Editing a minibinder against SdhE

The target was the FAD assembly factor SdhE from Oceanospirillales, possibly a single domain of it: MGIEEEVKRLQWQSRRGMWELDLMLVPFVRDCFQGLDKEDRQRYEQLLECEDQDLFVWLMQRDLPEEPEYRVILEKIIAYAEHGDLSNFKSL

The starting design was a minibinder of 93 residues: SSYREEAERAAREIDRYLRRSVREALEQNASPRLAKRLFILLIKLHIRLLRGEFGRISPSKAEALESFADHIERSPGPVSEEDVRMLEDILDQ

The predicted pose of the binder on its target:
């Protein structure tokens, strides 16, 4: 399976049904996932298995996960959300 | 029940969801920059969804929301409680 098909699959999985999460996760996987190394791709896939309530408090920076692997990929997602191009949200 | 009544109910649910999501983003986010970006994006998404998916939003409310989002985007500093109250007033129109 090529990386483009993986990105489409992960876009589907990244849509959580909460606007705050969708606005952070979907643009990240669309725009950044292909540039991640293999370890960060695996970290992102593992992160998506967490519950929405955990993702929410972590992405809003209210709390930190105990798992170091989640912290690594969360920092990248948050950085893109803070500094990424706002025009990229047209296709949510 | 008519299709129009269902669309109006859905629009009210989206308004209620926006109010809650905006307050949560502002109250629980440690980064004022991220909170401001989410505030602007939630308003823009709300307008787009109501125009595109439900087809029912007052032209004057949509224009007020667009002008408000543009104002916030150009304003320096973090989103304030007064900004949130102004958004809520527009949504109550």
């Amino acid at each position: 399976m090529g990386i483009e098909e993986e990105v489409k699959r992960l876009q589907w999985q990244s849509r959580r049904g909460m606007w705050e999460l969708d606005l952070m996760l979907v643009p990240f996987v669309r725009d950044c996932f292909q540039g991640l190394d293999k370890e960060d791709r695996q970290r992102y896939e593992q992160l998506l298995e967490c519950e929405d309530q955990d993702l929410f408090v972590w992405l809003m920076q209210r709390d930190l996960p105990e798992e170091p692997e989640y912290r690594v990929i969360l920092e990248k997602i948050i950085a893109y959300a803070e500094h990424g191009d706002l025009s990229n949200f047209k296709s949510l | 029940s008519s299709y129009r009544e269902e669309a109006e109910r859905a629009a009210r649910e989206i308004d209620r969801y926006l109010r809650r999501s905006v307050r949560e983003a502002l109250e629980q986010n440690a980064s004022p920059r991220l909170a401001k970006r989410l505030f602007i994006l939630l308003i823009k998404l709300h307008i787009r969804l109501l125009r595109g998916e439900f087809g029912r939003i007052s032209p004057s409310k949509a224009e007020a929301l667009e002008s408000f989002a543009d104002h916030i985007e150009r304003s320096p500093g973090p989103v304030s409680e007064e900004d949130v109250r102004m958004l809520e007033d527009i949504l109550d129109q």

The site lay on a mostly helical face of the target. It included Met18, Trp19, Glu20 and Leu23, a stretch from Phe56 to Arg62, and another from Tyr80 to Leu92. Every structure and outcome here came from computer prediction, and none from measurement at the bench.

The starting design had no reliable placement on the target, and it served as the initial working design. Each round edited the working design and was compared with it.

The thing to know about round one, L38Y in the binder's second helix, was that it weakened the predicted interaction. Tyrosine brought a ring and a hydroxyl, but neither version docked convincingly, so there were no contacts to explain the drop.

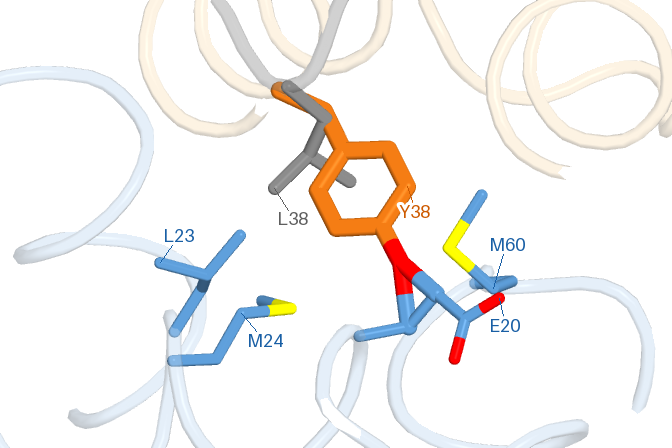
L38Y near target Glu20, Leu23, Met24 and Met60, with the old side chain gray, the new one orange and target residues blue. Only one of the repeated predictions is pictured each time, with dashes for its possible hydrogen bonds; the text counts only contacts that most of the models share.

In round two, scoring A30L/R37K/L41I suggested poorer binding. The edits enlarged a loop residue and made conservative swaps in the second helix. The placement stayed uncertain, and no single edit could be blamed.

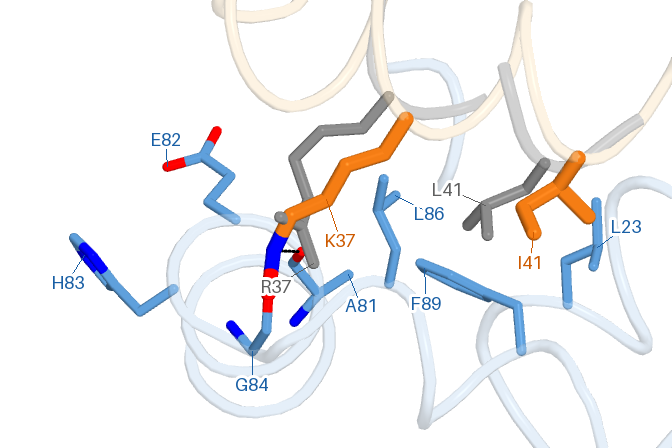
R37K/L41I near target Leu23, Glu82, Leu86 and Phe89.

In round three, the complex with the I14W/R48L variant was predicted to hold less tightly than the working design. Extra hydrophobic surface on the first and second helices produced no trustworthy pose.

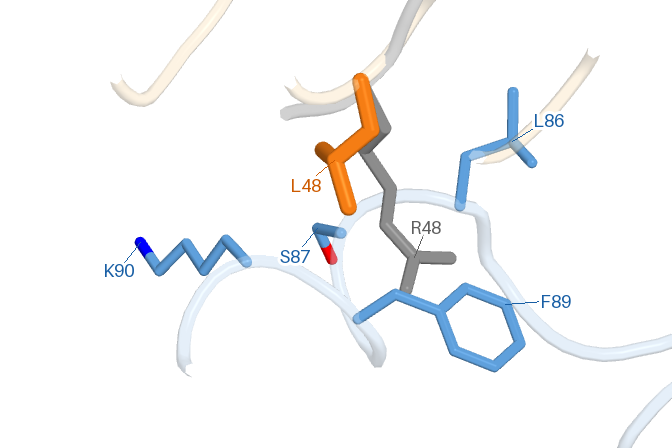
R48L near target Leu86, Phe89 and Lys90, with the old binder laid onto the new pose.

In round four, A30P/L38F/E73M appeared to compromise predicted binding. It put proline in the loop, a ring in the second helix and an uncharged residue in the third, again without a dependable interface to interpret.

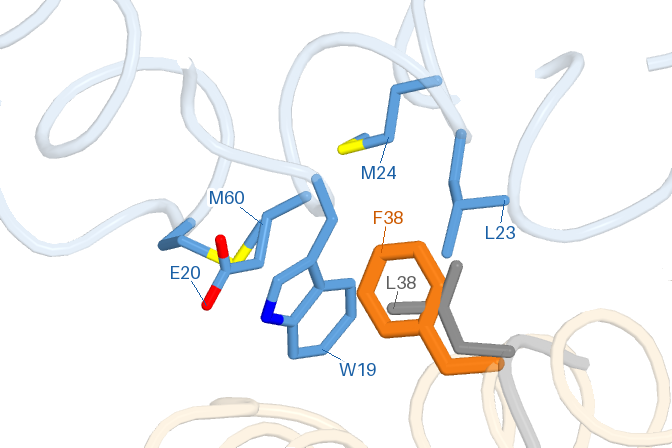
L38F near target Trp19, Leu23, Met24 and Met60, with the old binder laid onto the new pose.

Following A30L/R37A/E73R in round five, the modelled complex was less stable. Removing a positive charge from the second helix and reversing a negative one on the third left the docking unresolved.

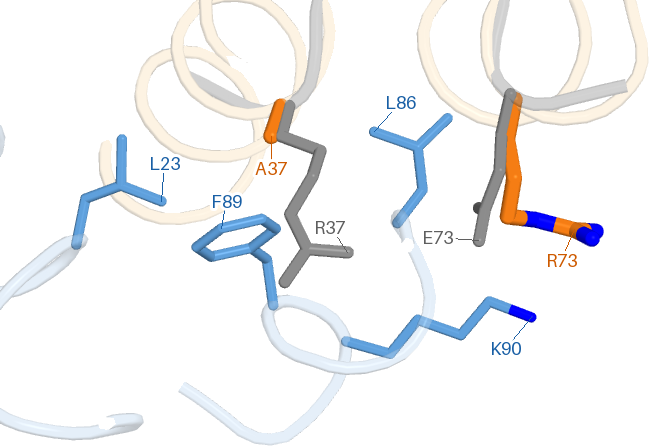
R37A/E73R near target Leu23, Leu86, Phe89 and Lys90, with the old binder laid onto the new pose.

Round six, N29M/L41I, was expected to weaken binding. With a greasier loop and a reshaped side chain in the second helix, the binder still had no clear position. The starting sequence remained the working design.

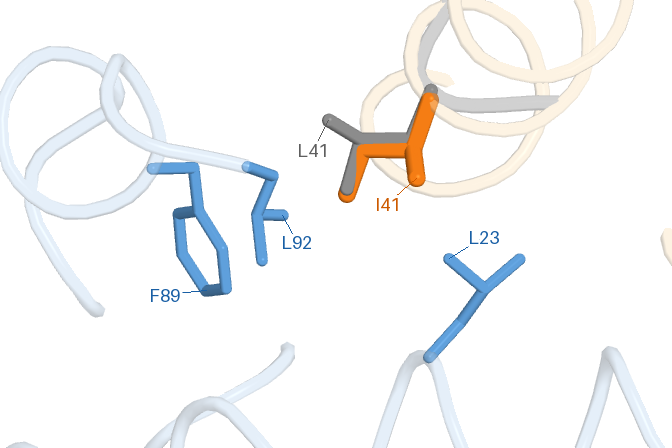
L41I near target Leu23, Phe89 and Leu92, with the old binder laid onto the new pose.

The thing to know about round seven, E24R in the first helix, was that it greatly strengthened the predicted interaction. The binder now docked with confidence, its Arg24 forming a salt bridge with target Glu20 and lying against target Phe56. The original glutamate would presumably have been repelled by Glu20, whereas arginine offered the opposite charge and a long side chain that could rest on a ring. This variant became the working design.

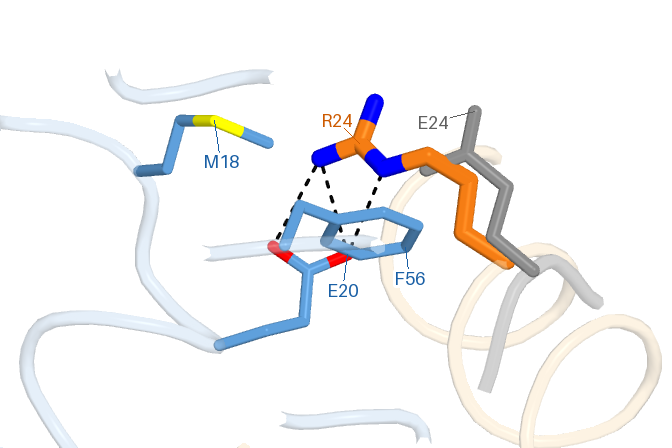
E24R with target Met18, Glu20 and Phe56.

In round eight, scoring S21A/R48N suggested better binding. In the first helix, Ser21 had grazed target Trp19 and Glu20, and alanine grazed only Glu20. In the second, Arg48 had hydrogen bonded to the backbone of target Lys90, which asparagine only brushed. Meanwhile, binder Arg24 gained packing against target Met18.

Alanine may have steadied its helix, and removing a positive charge near Lys90 may have helped, but the two effects could not be separated. Both edits were carried forward.

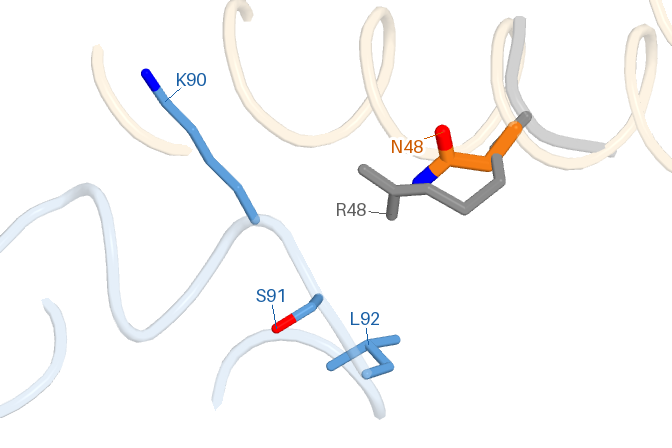
R48N with target Lys90, Ser91 and Leu92.

In round nine, the complex with the L45R variant was predicted to hold about as tightly as the working design. Leu45, in the second helix, had packed against target Trp19 and Leu92. Arginine kept Trp19, lost Leu92 and formed a salt bridge with target Asp22, while coming close to the like charge of target Arg15. The gain and the costs plausibly cancelled, and leucine stayed.

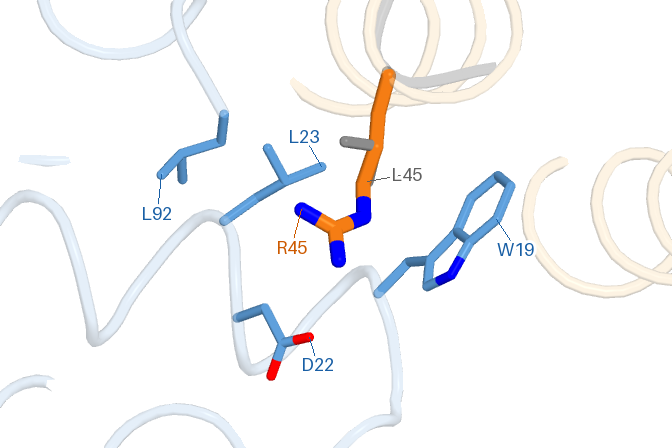
L45R with target Trp19, Asp22, Leu23 and Leu92.

In round ten, N29A appeared to compromise predicted binding. This loop asparagine had rested against target Met60, which alanine scarcely reached. Farther off, binder Leu38 lost its packing on target Leu23, and binder Leu41 lost Lys90. Binder Lys44 gained target Phe89 and moved away from the charge of Lys90, but that evidently did not compensate. Trimming the loop may have shifted how the second helix sat, and the edit was dropped.

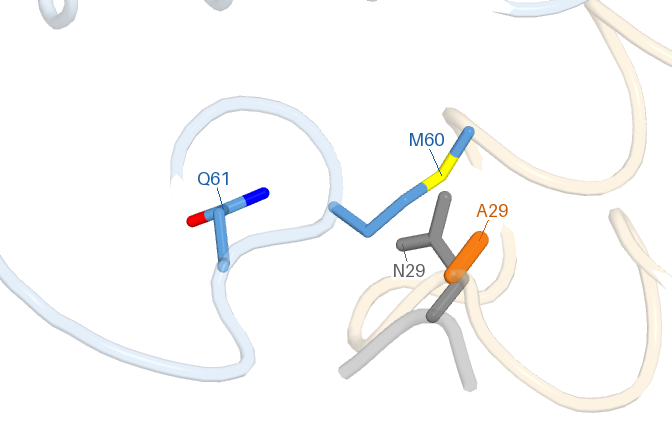
N29A with target Met60 and Gln61.

Following L18K/R24Y/L41F in round eleven, the modelled complex was far less stable, and the confident pose disappeared. Binder Leu18 had packed on target Trp19, Arg24 had paired with Glu20 and touched Met18 and Phe56, and Leu41 had nestled among Leu23, Leu86, Phe89 and Lys90. The edits put a charge at a hydrophobic contact, removed the salt bridge and added bulk in a well-surrounded spot. Any of these could have done the damage, and none was kept.

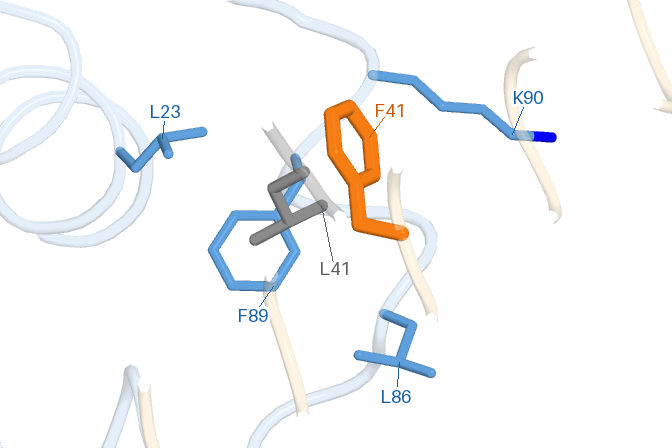
L41F with target Leu23, Leu86, Phe89 and Lys90.

Round twelve, Q28E/L45V, was expected to weaken binding. In the first helix, Glu28 kept the glutamine's contact with target Phe56 and added a salt bridge to target Arg62. Val45 kept target Trp19 and Leu92 and added Leu23. The only contact lost was between binder Arg33 and target Glu82, so the contacts explained little. Valine's poor fit to helices was one possible cost. Here a new salt bridge was not enough, and the pair was set aside.

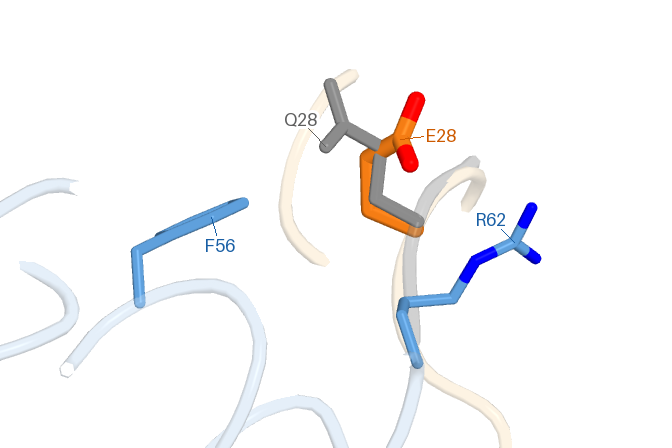
Q28E with target Phe56 and Arg62.

The thing to know about round thirteen, N29S/A30R/K44A, was that it strengthened the predicted interaction. Ser29 gave up most of the asparagine's contact with target Met60. Arg30 kept the alanine's backbone hydrogen bond to Met60 and its packing on Gln61, and also reached target Arg62 despite their like charges. In the second helix, Lys44 had pressed against target Lys90, and alanine removed that pairing of positive charges.

Elsewhere, binder Gln28 gained target Met60, Leu45 traded target Leu92 for Leu23, and Asn48 hydrogen bonded to the Lys90 backbone, while Arg33 lost packing on target Glu82. Less repulsion and broader loop contact were both plausible reasons, though neither was isolated. All three edits entered the working design.

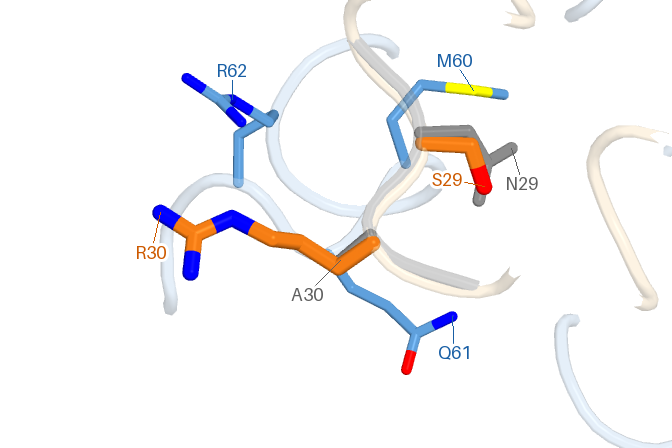
A30R/N29S with target Met60, Gln61 and Arg62.

In round fourteen, scoring R30Q/H46W suggested poorer binding. Gln30 kept the loop's contacts with target Met60, Gln61 and Arg62 without the like charge. Trp46, in the second helix, packed on target Trp19 just as histidine had. Nothing in these contacts accounted for the decline, and both edits were discarded.

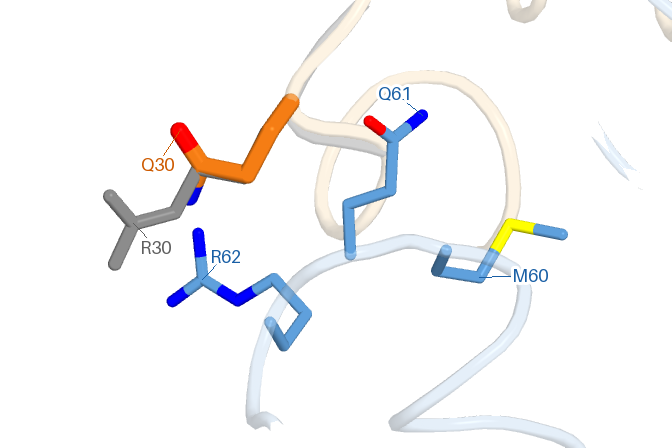
R30Q with target Met60, Gln61 and Arg62.

In round fifteen, the complex with the L26F/Q28T variant was predicted to hold about as tightly as the working design. Position 26, in the first helix, had no lasting target contact either way. Thr28 kept the glutamine's packing on target Phe56, Met60 and Arg62, and its backbone hydrogen bonded to Arg62.

Binder Tyr17 and Glu27 gained hydrogen bonds to target Gly17 and Arg62 respectively, and Ser29 settled against Met60. However, binder Ile40 lost target Leu86, and Asn48 lost its bond to Lys90. Gains along one helix seemed to be paid for along the other, so the working design stood.

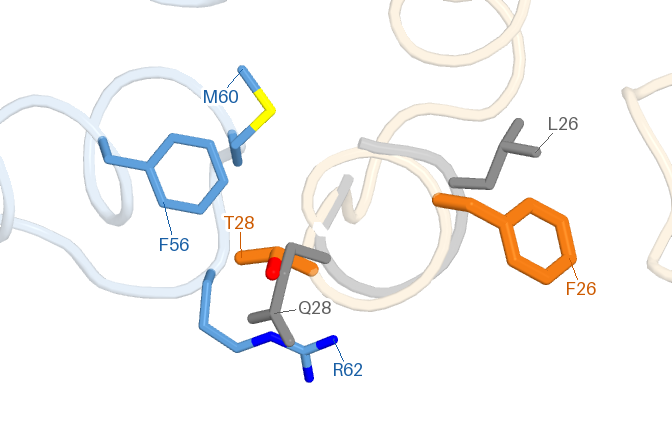
Q28T/L26F with target Phe56, Met60 and Arg62.

In round sixteen, S29A appeared neutral for predicted binding. Both small residues only skimmed target Met60, while binder Arg30 traded packing on target Arg62 for a hydrogen bond to the Gln61 backbone. Unlike round ten, there was no asparagine contact to lose, and the serine hydroxyl seemed to add little. Serine was retained.

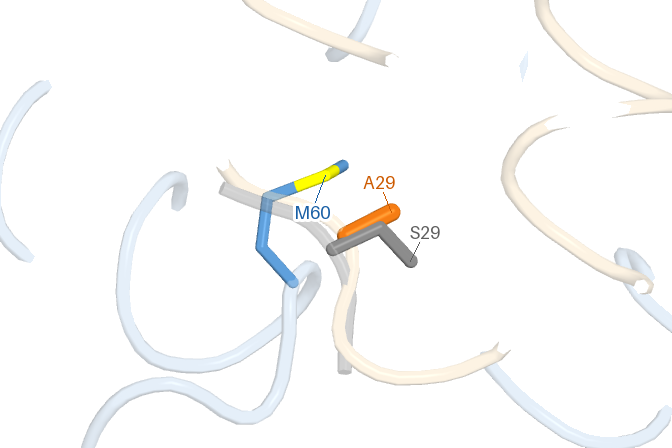
S29A with target Met60.

The best design overall was the one from round thirteen, carrying S21A/E24R/N29S/A30R/K44A/R48N. It had a confident interface and was predicted to bind far better than the start: SSYREEAERAAREIDRYLRRAVRRALEQSRSPRLAKRLFILLIALHINLLRGEFGRISPSKAEALESFADHIERSPGPVSEEDVRMLEDILDQ

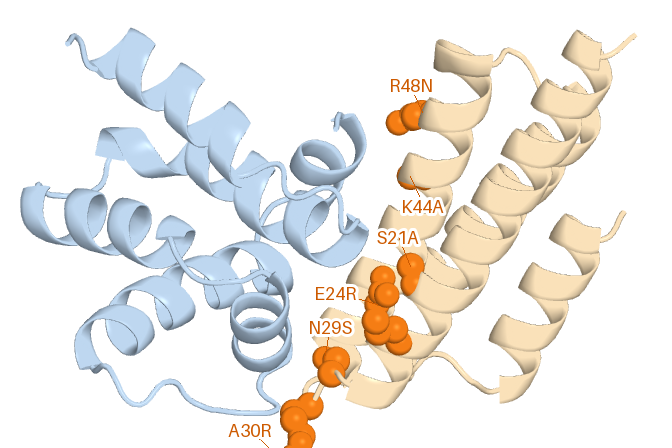
The whole final complex, with the target pale blue, the binder pale orange and side chains that differ from the start as orange spheres.

So what did this target want? Most clearly, the predictions favored arginine at binder position 24, pairing with target Glu20 and lying against Met18 and Phe56. They also favored a design with a broad hydrophobic face. Binder Ile14, Tyr17, Leu18, Leu42, Leu45, His46 and Leu49 surrounded target Trp19, while Leu34, Leu38, Ile40 and Leu41 covered the surface formed by target Leu23, Met24, Met60, Leu86 and Phe89. Many of these positions were never varied, so their support came from the modelled structure alone.

Polar contacts lined the edges. Binder Gln28 and Arg30 met the target's stretch from Phe56 to Arg62, and Ser31, Arg33 and Arg37 hydrogen bonded around target Glu82. Near target Lys90, the favored design had a small residue at 44, a neutral hydrogen bond donor at 48 and a salt bridge from Glu73.

The predictions argued against an acid facing target Glu20 and, more tentatively, against positive charges crowding Lys90 or disturbing binder Leu18 and Leu41. Larger aromatic residues never featured in an improvement, and a new salt bridge helped in only one of the three rounds where an edited residue formed one, so each needed judging against the whole interface.